# Minibinder variants against HD domain-containing protein

Target sequence: MELRSVEELMELLYAGRHQHALRTAALLRRRRPADKELQVAGLVHGIGPVLSPADEPGRALGAAEAVRALLGERVFHLVRGYGDLTDPVDDDLLRLRQAAEESRTAGFNAGVLEDWRTVLELVAARHSRLGAVD

Starting binder sequence: SGRAWRIMAEAVLALDSPEKQLAYLREALADAYENLEAAERSGRNAKRDERNTRRFIERFRRLIAEIEAEAA

Here is the predicted structure of the unmutated complex.
Amino acid sequence: MELRSVEELMELLYAGRHQHALRTAALLRRRRPADKELQVAGLVHGIGPVLSPADEPGRALGAAEAVRALLGERVFHLVRGYGDLTDPVDDDLLRLRQAAEESRTAGFNAGVLEDWRTVLELVAARHSRLGAVD
Amino acid sequence: SGRAWRIMAEAVLALDSPEKQLAYLREALADAYENLEAAERSGRNAKRDERNTRRFIERFRRLIAEIEAEAA
């Protein structure tokens, strides 16, 4: 699936593990406040199981491809690398994985998905290859 | 438009048994209720998030009911 708008992505996020996504993004915002692409990668890193409920090879690639056109290549590589342990690990992927792991036990209220709509629109506006559509 | 919902729902229905389909949806529904509780405690944008979360709770419950009726 290729997501065509932030609204479609929000629909997908509402179907998934909402608080885990929010906590991951919030931890990355605390640690790297200027890096909106990394924060957004944290927000969307868990969509693989939503798109592919069966735990099959290619789930990580499918999740990454879903966001590629909308959010750009860096978010694509982070999402793919998060879910595919054979990909090379860089500092940003390590930050993403650490934040995601910490969010499993954090337990804090990270707010609501609607708080992130503006950040998603910002990243899409800057990095989307879909910019000529509407 | 609901395209993301339809694709997700189709992927769930492609699981090879009603038991697997229901297990996934019941977990998704439980997650949605947790999300709703979190939204009710939040201040900013909480009403919009709450409304959307309730919409997904209804979608999950309806799909579960359809699967249960077919399996009966």
């Amino acid at each position: 699936m290729e997501l065509r708008s932030v609204e479609e992505l929000m629909e997908l996020l509402y179907a998934g593990r909402h608080q885990h996504a929010l906590r991951t993004a919030a931890l990355l915002r605390r640690r790297r406040p200027a890096d909106k692409e990394l924060q957004v990668a944290g927000l969307v890193h868990g969509i693989g199981p939503v798109l592919s409920p069966a735990d099959e090879p290619g789930r990580a690639l499918g999740a990454a491809e879903a966001v590629r056109a909308l959010l750009g290549e860096r978010v694509f590589h982070l999402v793919r690398g998060y879910g595919d342990l054979t990909d090379p690990v860089d500092d940003d992927l390590l930050r993403l994985r650490q934040a995601a792991e910490e969010s499993r036990t954090a337990g804090f209220n990270a707010g609501v998905l609607e708080d992130w709509r503006t950040v998603l629109e910002l990243v899409a506006a800057r990095h989307s290859r879909l910019g000529a559509v509407d | 438009s609901g395209r993301a919902w339809r694709i997700m729902a189709e992927a769930v229905l492609a699981l090879d048994s009603p038991e697997k389909q229901l297990a996934y949806l019941r977990e998704a529904l439980a997650d949605a209720y947790e999300n709703l509780e979190a939204a009710e405690r939040s201040g900013r944008n909480a009403k919009r998030d709450e409304r959307n979360t309730r919409r997904f709770i209804e979608r999950f419950r309806r799909l579960i009911a359809e699967i249960e009726a077919e399996a009966a």

All structures here were computer models of the binder with its target, and all binding outcomes were predicted from them rather than measured.

## Tyr24Phe

Binder Tyr24, in helix 2, lay against target Pro53 and hydrogen-bonded to the target backbone at Pro49. Predicted binding after Tyr24Phe was stronger, and this variant became the working design. Phe24 gave up the hydrogen bond but kept the Pro53 contact, suggesting that the ring mattered more than the hydroxyl, which can be costly to strip of water.

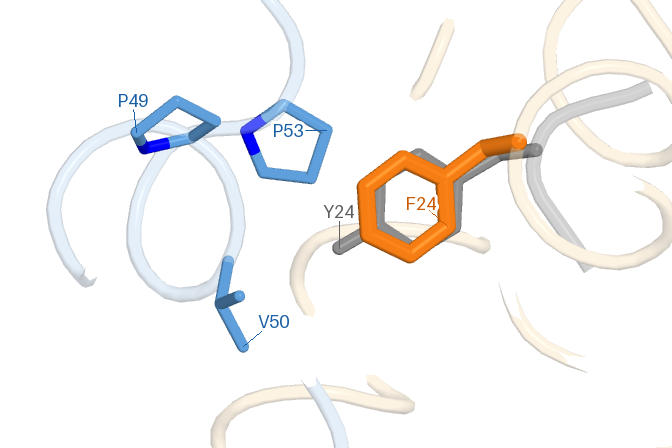
Tyr24Phe near target Pro49, Val50 and Pro53, with the old side chain gray, the new one orange and target residues blue. These views use one predicted model apiece and draw its polar contacts as dashes; some don't hold up in repeat predictions, and the text doesn't count them.

## Ala11Leu

Binder Ala11, in helix 1, touched target Pro53. With Ala11Leu, predicted affinity worsened, and the mutation was dropped. Leu11 reached target Leu51 as well as Pro53, but its bulk may have crowded a spot better suited to a methyl group.

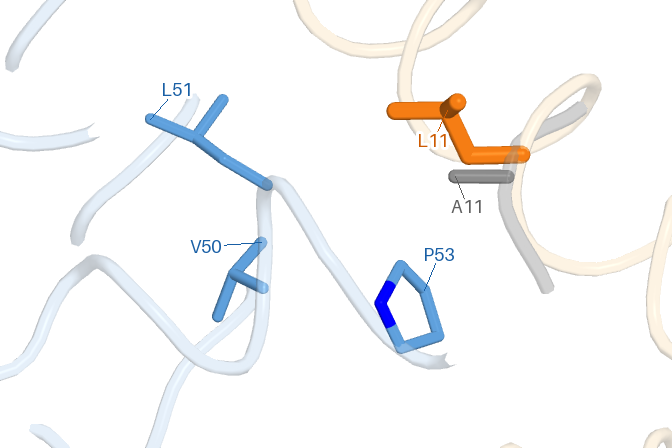
Ala11Leu near target Val50, Leu51 and Pro53.

## Asn35Gln

Binder Asn35, in helix 2, rested against target His18 and hydrogen-bonded to it. Asn35Gln made for an essentially unchanged binder in the prediction and was not kept. The longer amide still touched His18 but bonded to target Gln19 instead, apparently an even trade.

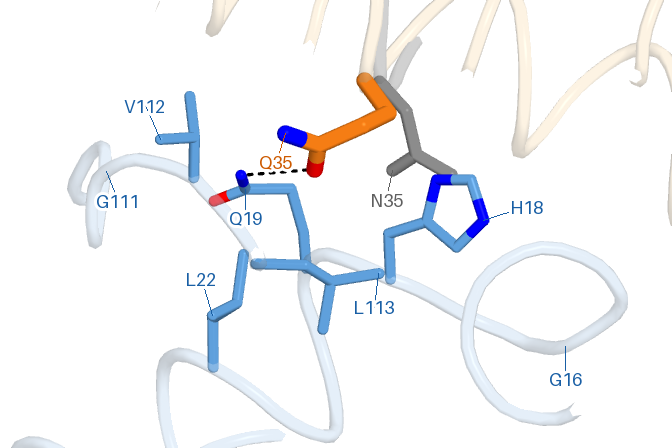
Asn35Gln near target Gly16, His18 and Gln19.

## Asn35Gln and Glu70Ala

The same mutation at the binder's contact with target His18 was paired with one at binder Glu70, a helix 3 residue with no steady target contact. If both were made, the model suggested, binding would be largely untouched, and neither was adopted. Gln35 met His18 without a hydrogen bond, while Ala70 stayed off the interface, which probably explained its lack of effect.

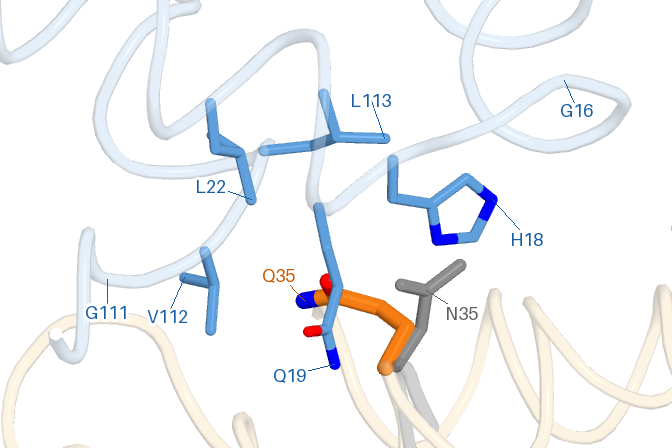
Asn35Gln near target His18, Gln19 and Val112.

## Asn52Ser

Binder Asn52, in helix 3, touched and hydrogen-bonded to target Tyr14. Predicted binding after Asn52Ser was about the same, so the working design kept its asparagine. Ser52 held the contact without the hydrogen bond, implying that this bond contributed little.

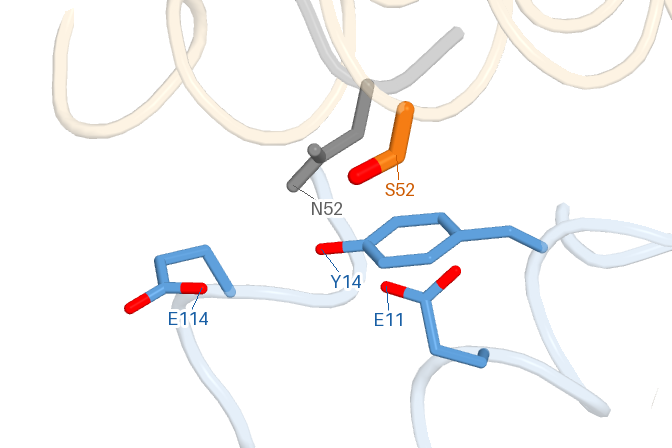
Asn52Ser near target Glu11, Tyr14 and Glu114.

## Phe60Leu

Binder Phe60, in helix 3, covered target Ala15. With Phe60Leu, modelled affinity worsened, and the variant was set aside. Leu60 had no steady target contact, and neighboring binder Phe56 lost touch with target Glu11. Leucine was probably too short to reach the small Ala15 side chain.

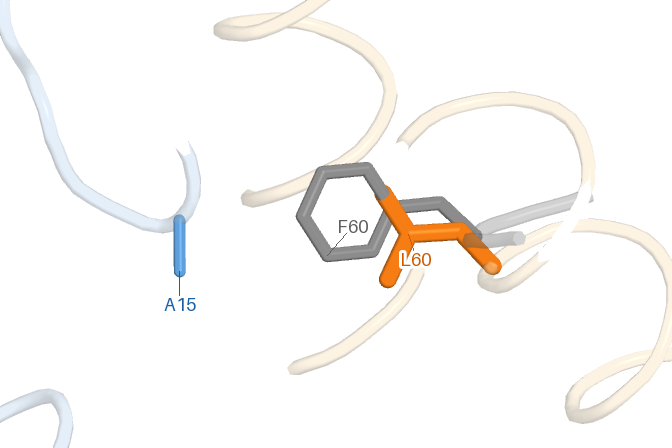
Phe60Leu near target Ala15.

## Asn52Val and Thr53Ala

In the binder's helix 3, Asn52 hydrogen-bonded to target Tyr14, while Thr53 only grazed target Tyr14 and His18. Together, Asn52Val and Thr53Ala made for a better predicted binder, which became the working design.

Val52 lay against Tyr14, and Ala53 made no steady contact. Elsewhere, binder Met8, Arg48 and Asp49 gained contacts with target Ala15, Glu7 and Leu113, respectively. These had also appeared with Asn52Ser, so they did not explain the gain, and this variant alone could not separate the two mutations.

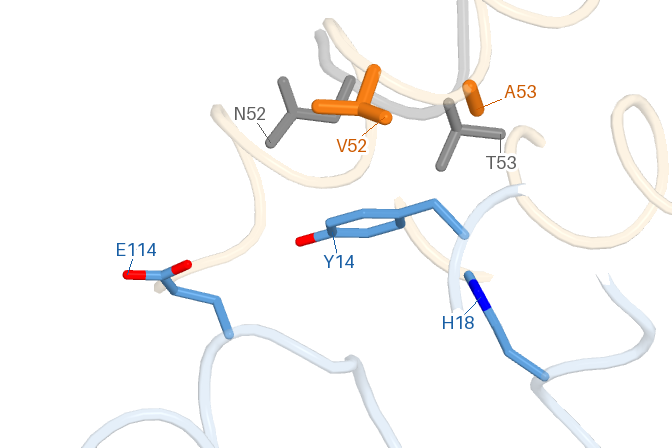
Asn52Val and Thr53Ala near target Tyr14, His18 and Glu114.

## Val52Asn

Binder Val52, which sat against target Tyr14, was changed back to asparagine, with Ala53 left in place. The prediction was that Val52Asn would improve binding, and it was carried forward.

Asn52 touched Tyr14 without regaining its hydrogen bond, and the backbone of binder Ala4 formed one with target Glu11. The reversion isolated Thr53Ala as the useful mutation of the preceding pair. Alanine favors helices more than threonine does, and its smaller size may have let helix 3 settle against the target.

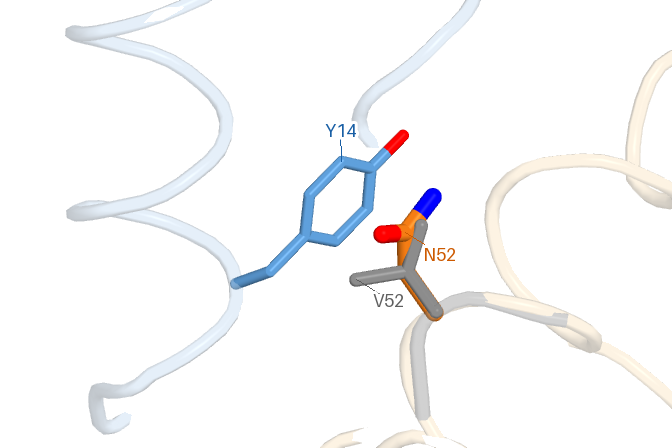
Val52Asn near target Tyr14.

## Arg48Pro and Phe56Met

In helix 3, binder Arg48 formed a salt bridge with target Glu114 and lay against the like-charged target Arg117, while binder Phe56 covered target Glu11, Tyr14 and Ala15. Predicted binding after Arg48Pro and Phe56Met was about the same, and neither was kept.

Pro48 touched only Glu114, Met56 retained Tyr14 and Ala15, and binder Asp49 gained a hydrogen bond to target His18. That bond and relief from the Arg117 repulsion may have offset the lost salt bridge.

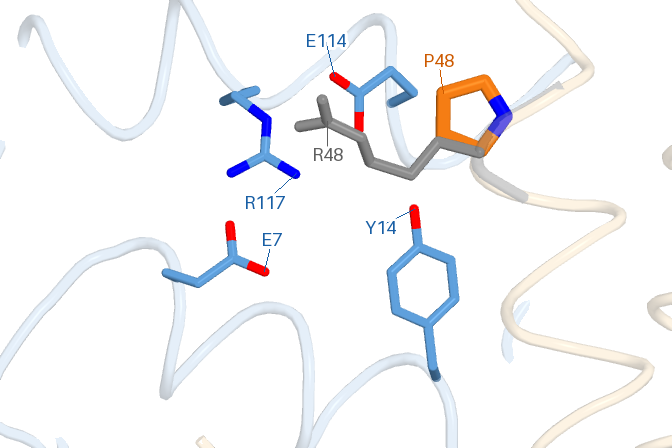
Arg48Pro near target Glu7, Tyr14, Glu114 and Arg117.

## Phe24Ile

The ring of binder Phe24 rested on target Pro53. With Phe24Ile, predicted affinity worsened, so phenylalanine stayed. Ile24 made only glancing contact with Pro53, probably because a short, branched side chain could not cover the proline as a flat ring did.

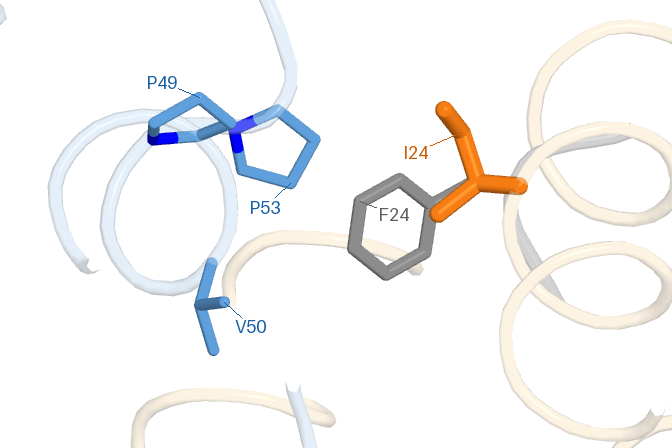
Phe24Ile near target Pro49, Val50 and Pro53.

## Ala38Ser

Binder Ala38, in helix 2, sat against target Gln19. Ala38Ser made for a much worse binder in the model and was discarded. Ser38 added a hydrogen bond to Gln19, but other contacts disappeared, including the salt bridge from binder Arg44 to target Asp115. Burying a hydroxyl or weakening the helix may have cost more than the bond returned, though the contacts did not explain so large a drop.

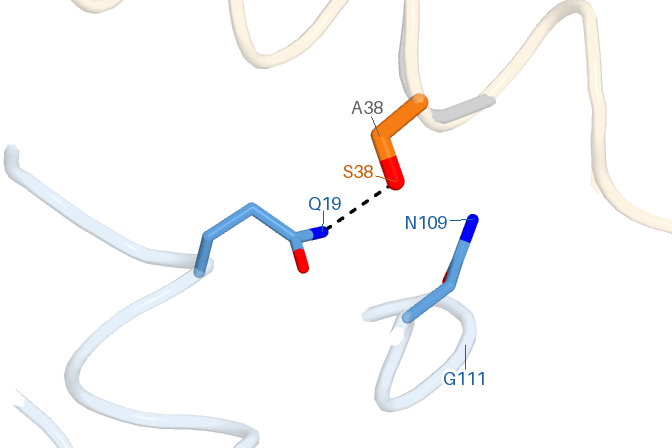
Ala38Ser near target Gln19, Asn109 and Gly111.

## Arg3Glu and Leu15Phe

Binder Arg3, in helix 1, formed a salt bridge with target Glu8, hydrogen-bonded to the target backbone at Glu2 and lay against the like-charged target Arg4. Binder Leu15, in a loop, touched target Pro53 and Ala54. If Arg3Glu and Leu15Phe were made, binding was expected to be severely compromised, and both were dropped.

Phe15 kept the leucine's contacts, but Glu3 merely brushed target Met1, and the backbone bonds from binder Gly2 and Ala4 to target Glu11 vanished. A negative charge beside this acidic patch was a plausible cause, although neither mutation was tested alone.

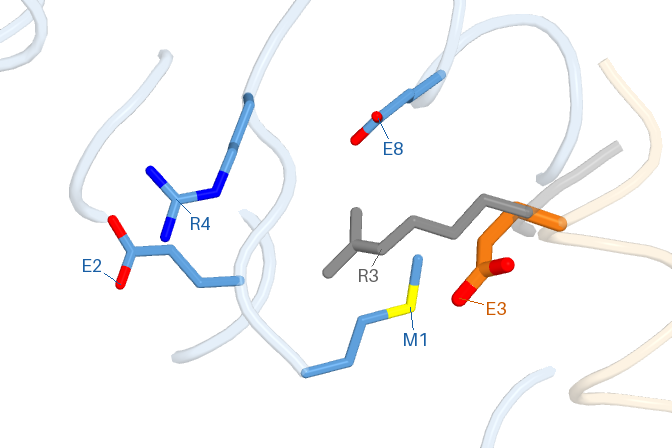
Arg3Glu near target Met1, Glu2, Arg4 and Glu8.

## Ser42Val and Arg59Gln

Binder Ser42, in helix 2, skimmed target Asn109, Gly111 and Val112, and binder Arg59, in helix 3, formed a salt bridge with target Glu11. Predicted binding after Ser42Val and Arg59Gln was far weaker, and the working design stood.

The model could not place this variant on the target reliably, so its contacts were unknown. Glutamine cannot form a salt bridge, and valine might have crowded the target loop, but either explanation was conjecture.

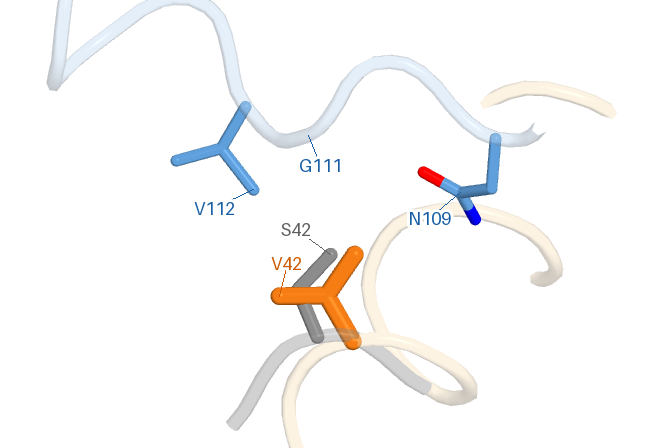
Ser42Val near target Asn109, Gly111 and Val112.

## Arg3Lys and Phe56Val

Binder Arg3 engaged target Glu2, Arg4 and Glu8, while binder Phe56 spanned target Glu11, Tyr14 and Ala15. With Arg3Lys and Phe56Val, computed affinity worsened sharply, and the pair was rejected.

Lys3 only grazed Glu2, Glu8 and Glu11, and Val56 kept Tyr14 and Ala15 but lost Glu11. Lysine preserved the charge but lacked arginine's broad hydrogen-bonding group, while valine offered less surface and suits helices poorly. Either could have contributed.

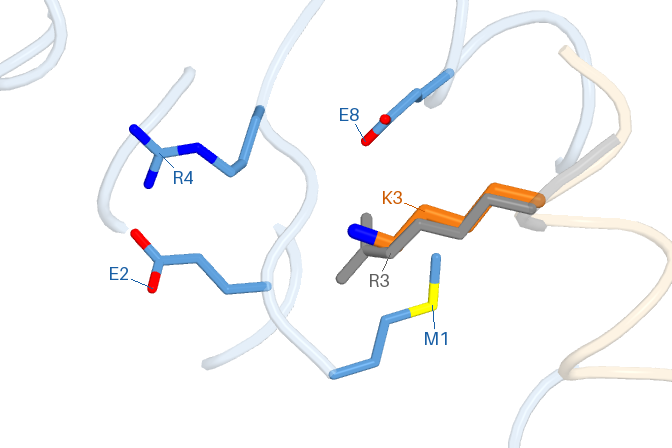
Arg3Lys near target Met1, Glu2, Arg4 and Glu8.

## Arg3Tyr

Binder Arg3, with its salt bridge to target Glu8 and hydrogen bond to the Glu2 backbone, was next mutated alone. Against the target, Arg3Tyr made for a worse predicted binder and was not retained. Tyr3 leaned on Glu8 and bonded to target Glu11 through its backbone, but both of arginine's polar links were gone. As with glutamate and lysine, their loss was a likely cost.

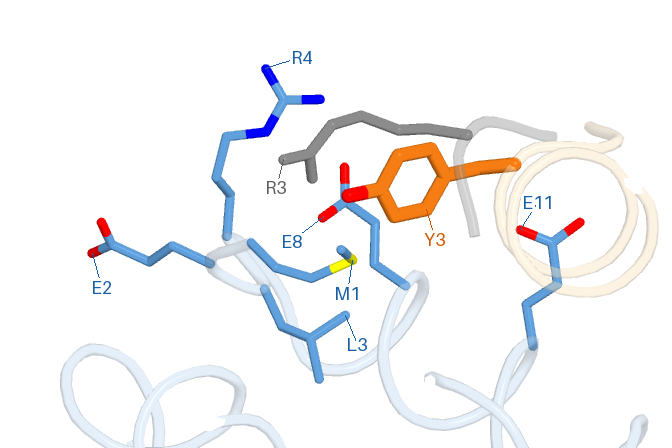
Arg3Tyr near target Glu2, Arg4, Glu8 and Glu11.

## Ala4His and Asn35Leu

Binder Ala4, in helix 1, nestled against target Glu11 and Leu12, with a backbone hydrogen bond to Glu11. Binder Asn35 hydrogen-bonded to target His18 and the Gly16 backbone. If Ala4His and Asn35Leu were made, the model indicated, binding would be badly compromised, so neither was kept.

His4 touched target Met1, Leu3 and Glu8 instead, and binder Gly2 and Arg3 lost hydrogen bonds to the target, as though the larger ring had displaced the start of the helix. Leu35 met target Tyr14 and His18 but could not replace the amide's bonds. The share of each mutation remained unresolved.

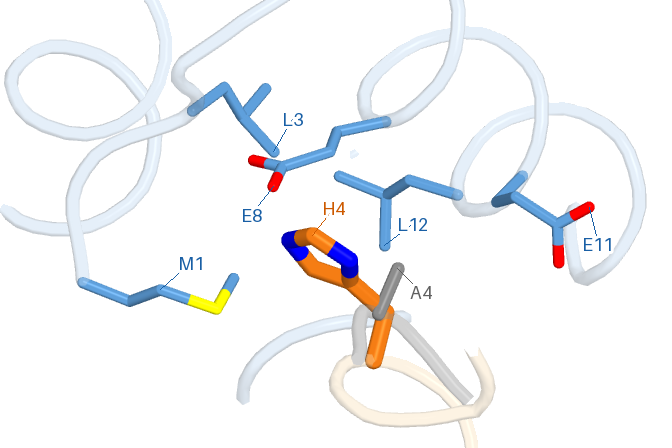
Ala4His near target Met1, Leu3, Glu8, Glu11 and Leu12.

## Phe24Leu

Binder Phe24 lay over target Pro53. Predicted binding after Phe24Leu was weaker, and the working design was unchanged. Leu24 still touched Pro53, but the hydrogen bonds from binder Ala4 to target Glu11 and from binder Asn35 to target Gly16 were lost. Together with the isoleucine result, this suggested that the site favored an aromatic ring over a merely hydrophobic side chain.

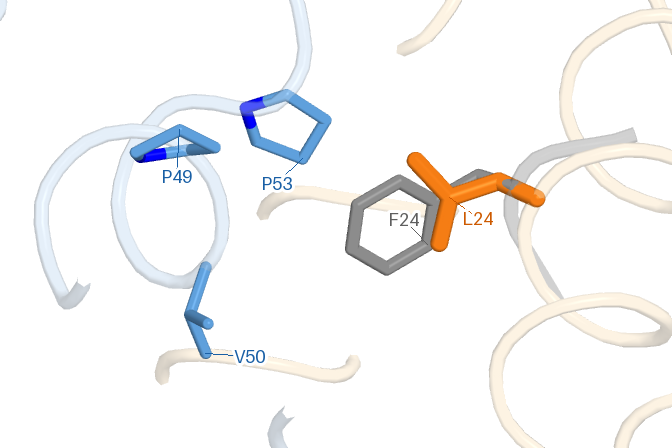
Phe24Leu near target Pro49, Val50 and Pro53.

## The best design

The best design came from the Val52Asn reversion and differed from the start only by Tyr24Phe and Thr53Ala. It was predicted to bind far better than the starting binder, with a confidently modelled interface.

Final binder sequence: SGRAWRIMAEAVLALDSPEKQLAFLREALADAYENLEAAERSGRNAKRDERNARRFIERFRRLIAEIEAEAA

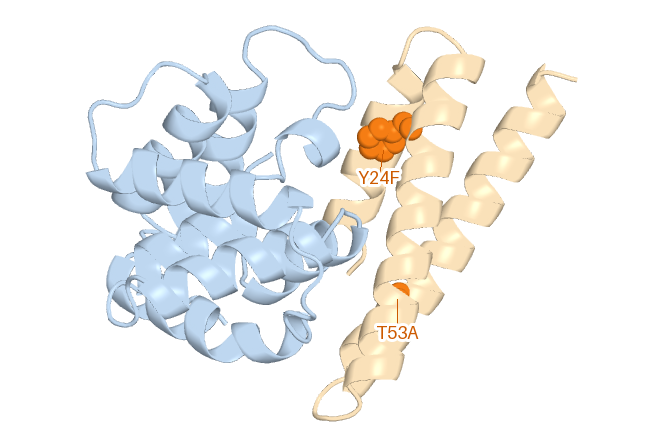
The final complex, with the target pale blue, the binder pale orange and the side chains that differ from the start as orange spheres.

## What the predictions favored

The predictions favored phenylalanine at binder position 24, against target Pro53, and at 60, against target Ala15. At binder position 3, arginine best served target Glu2 and Glu8. Alanine was preferred at binder positions 11, 38 and 53, and possibly at 4. Binder position 35 accepted either amide beside target His18, and at 52 serine matched asparagine while valine did less well.

In the final model, binder Phe56 and Arg59 also met target Glu11, and binder Arg44, Asn45, Arg48 and Asp49 engaged the target between Val112 and Arg117. Their individual importance was not established, and Arg48 and Phe56 could be replaced together with little predicted change.

The predictions argued against swapping Phe24 or Phe60 for aliphatic residues, replacing Arg3, and adding bulk or a hydroxyl at the alanine sites. An extra contact or hydrogen bond was not in itself a sign of better predicted binding.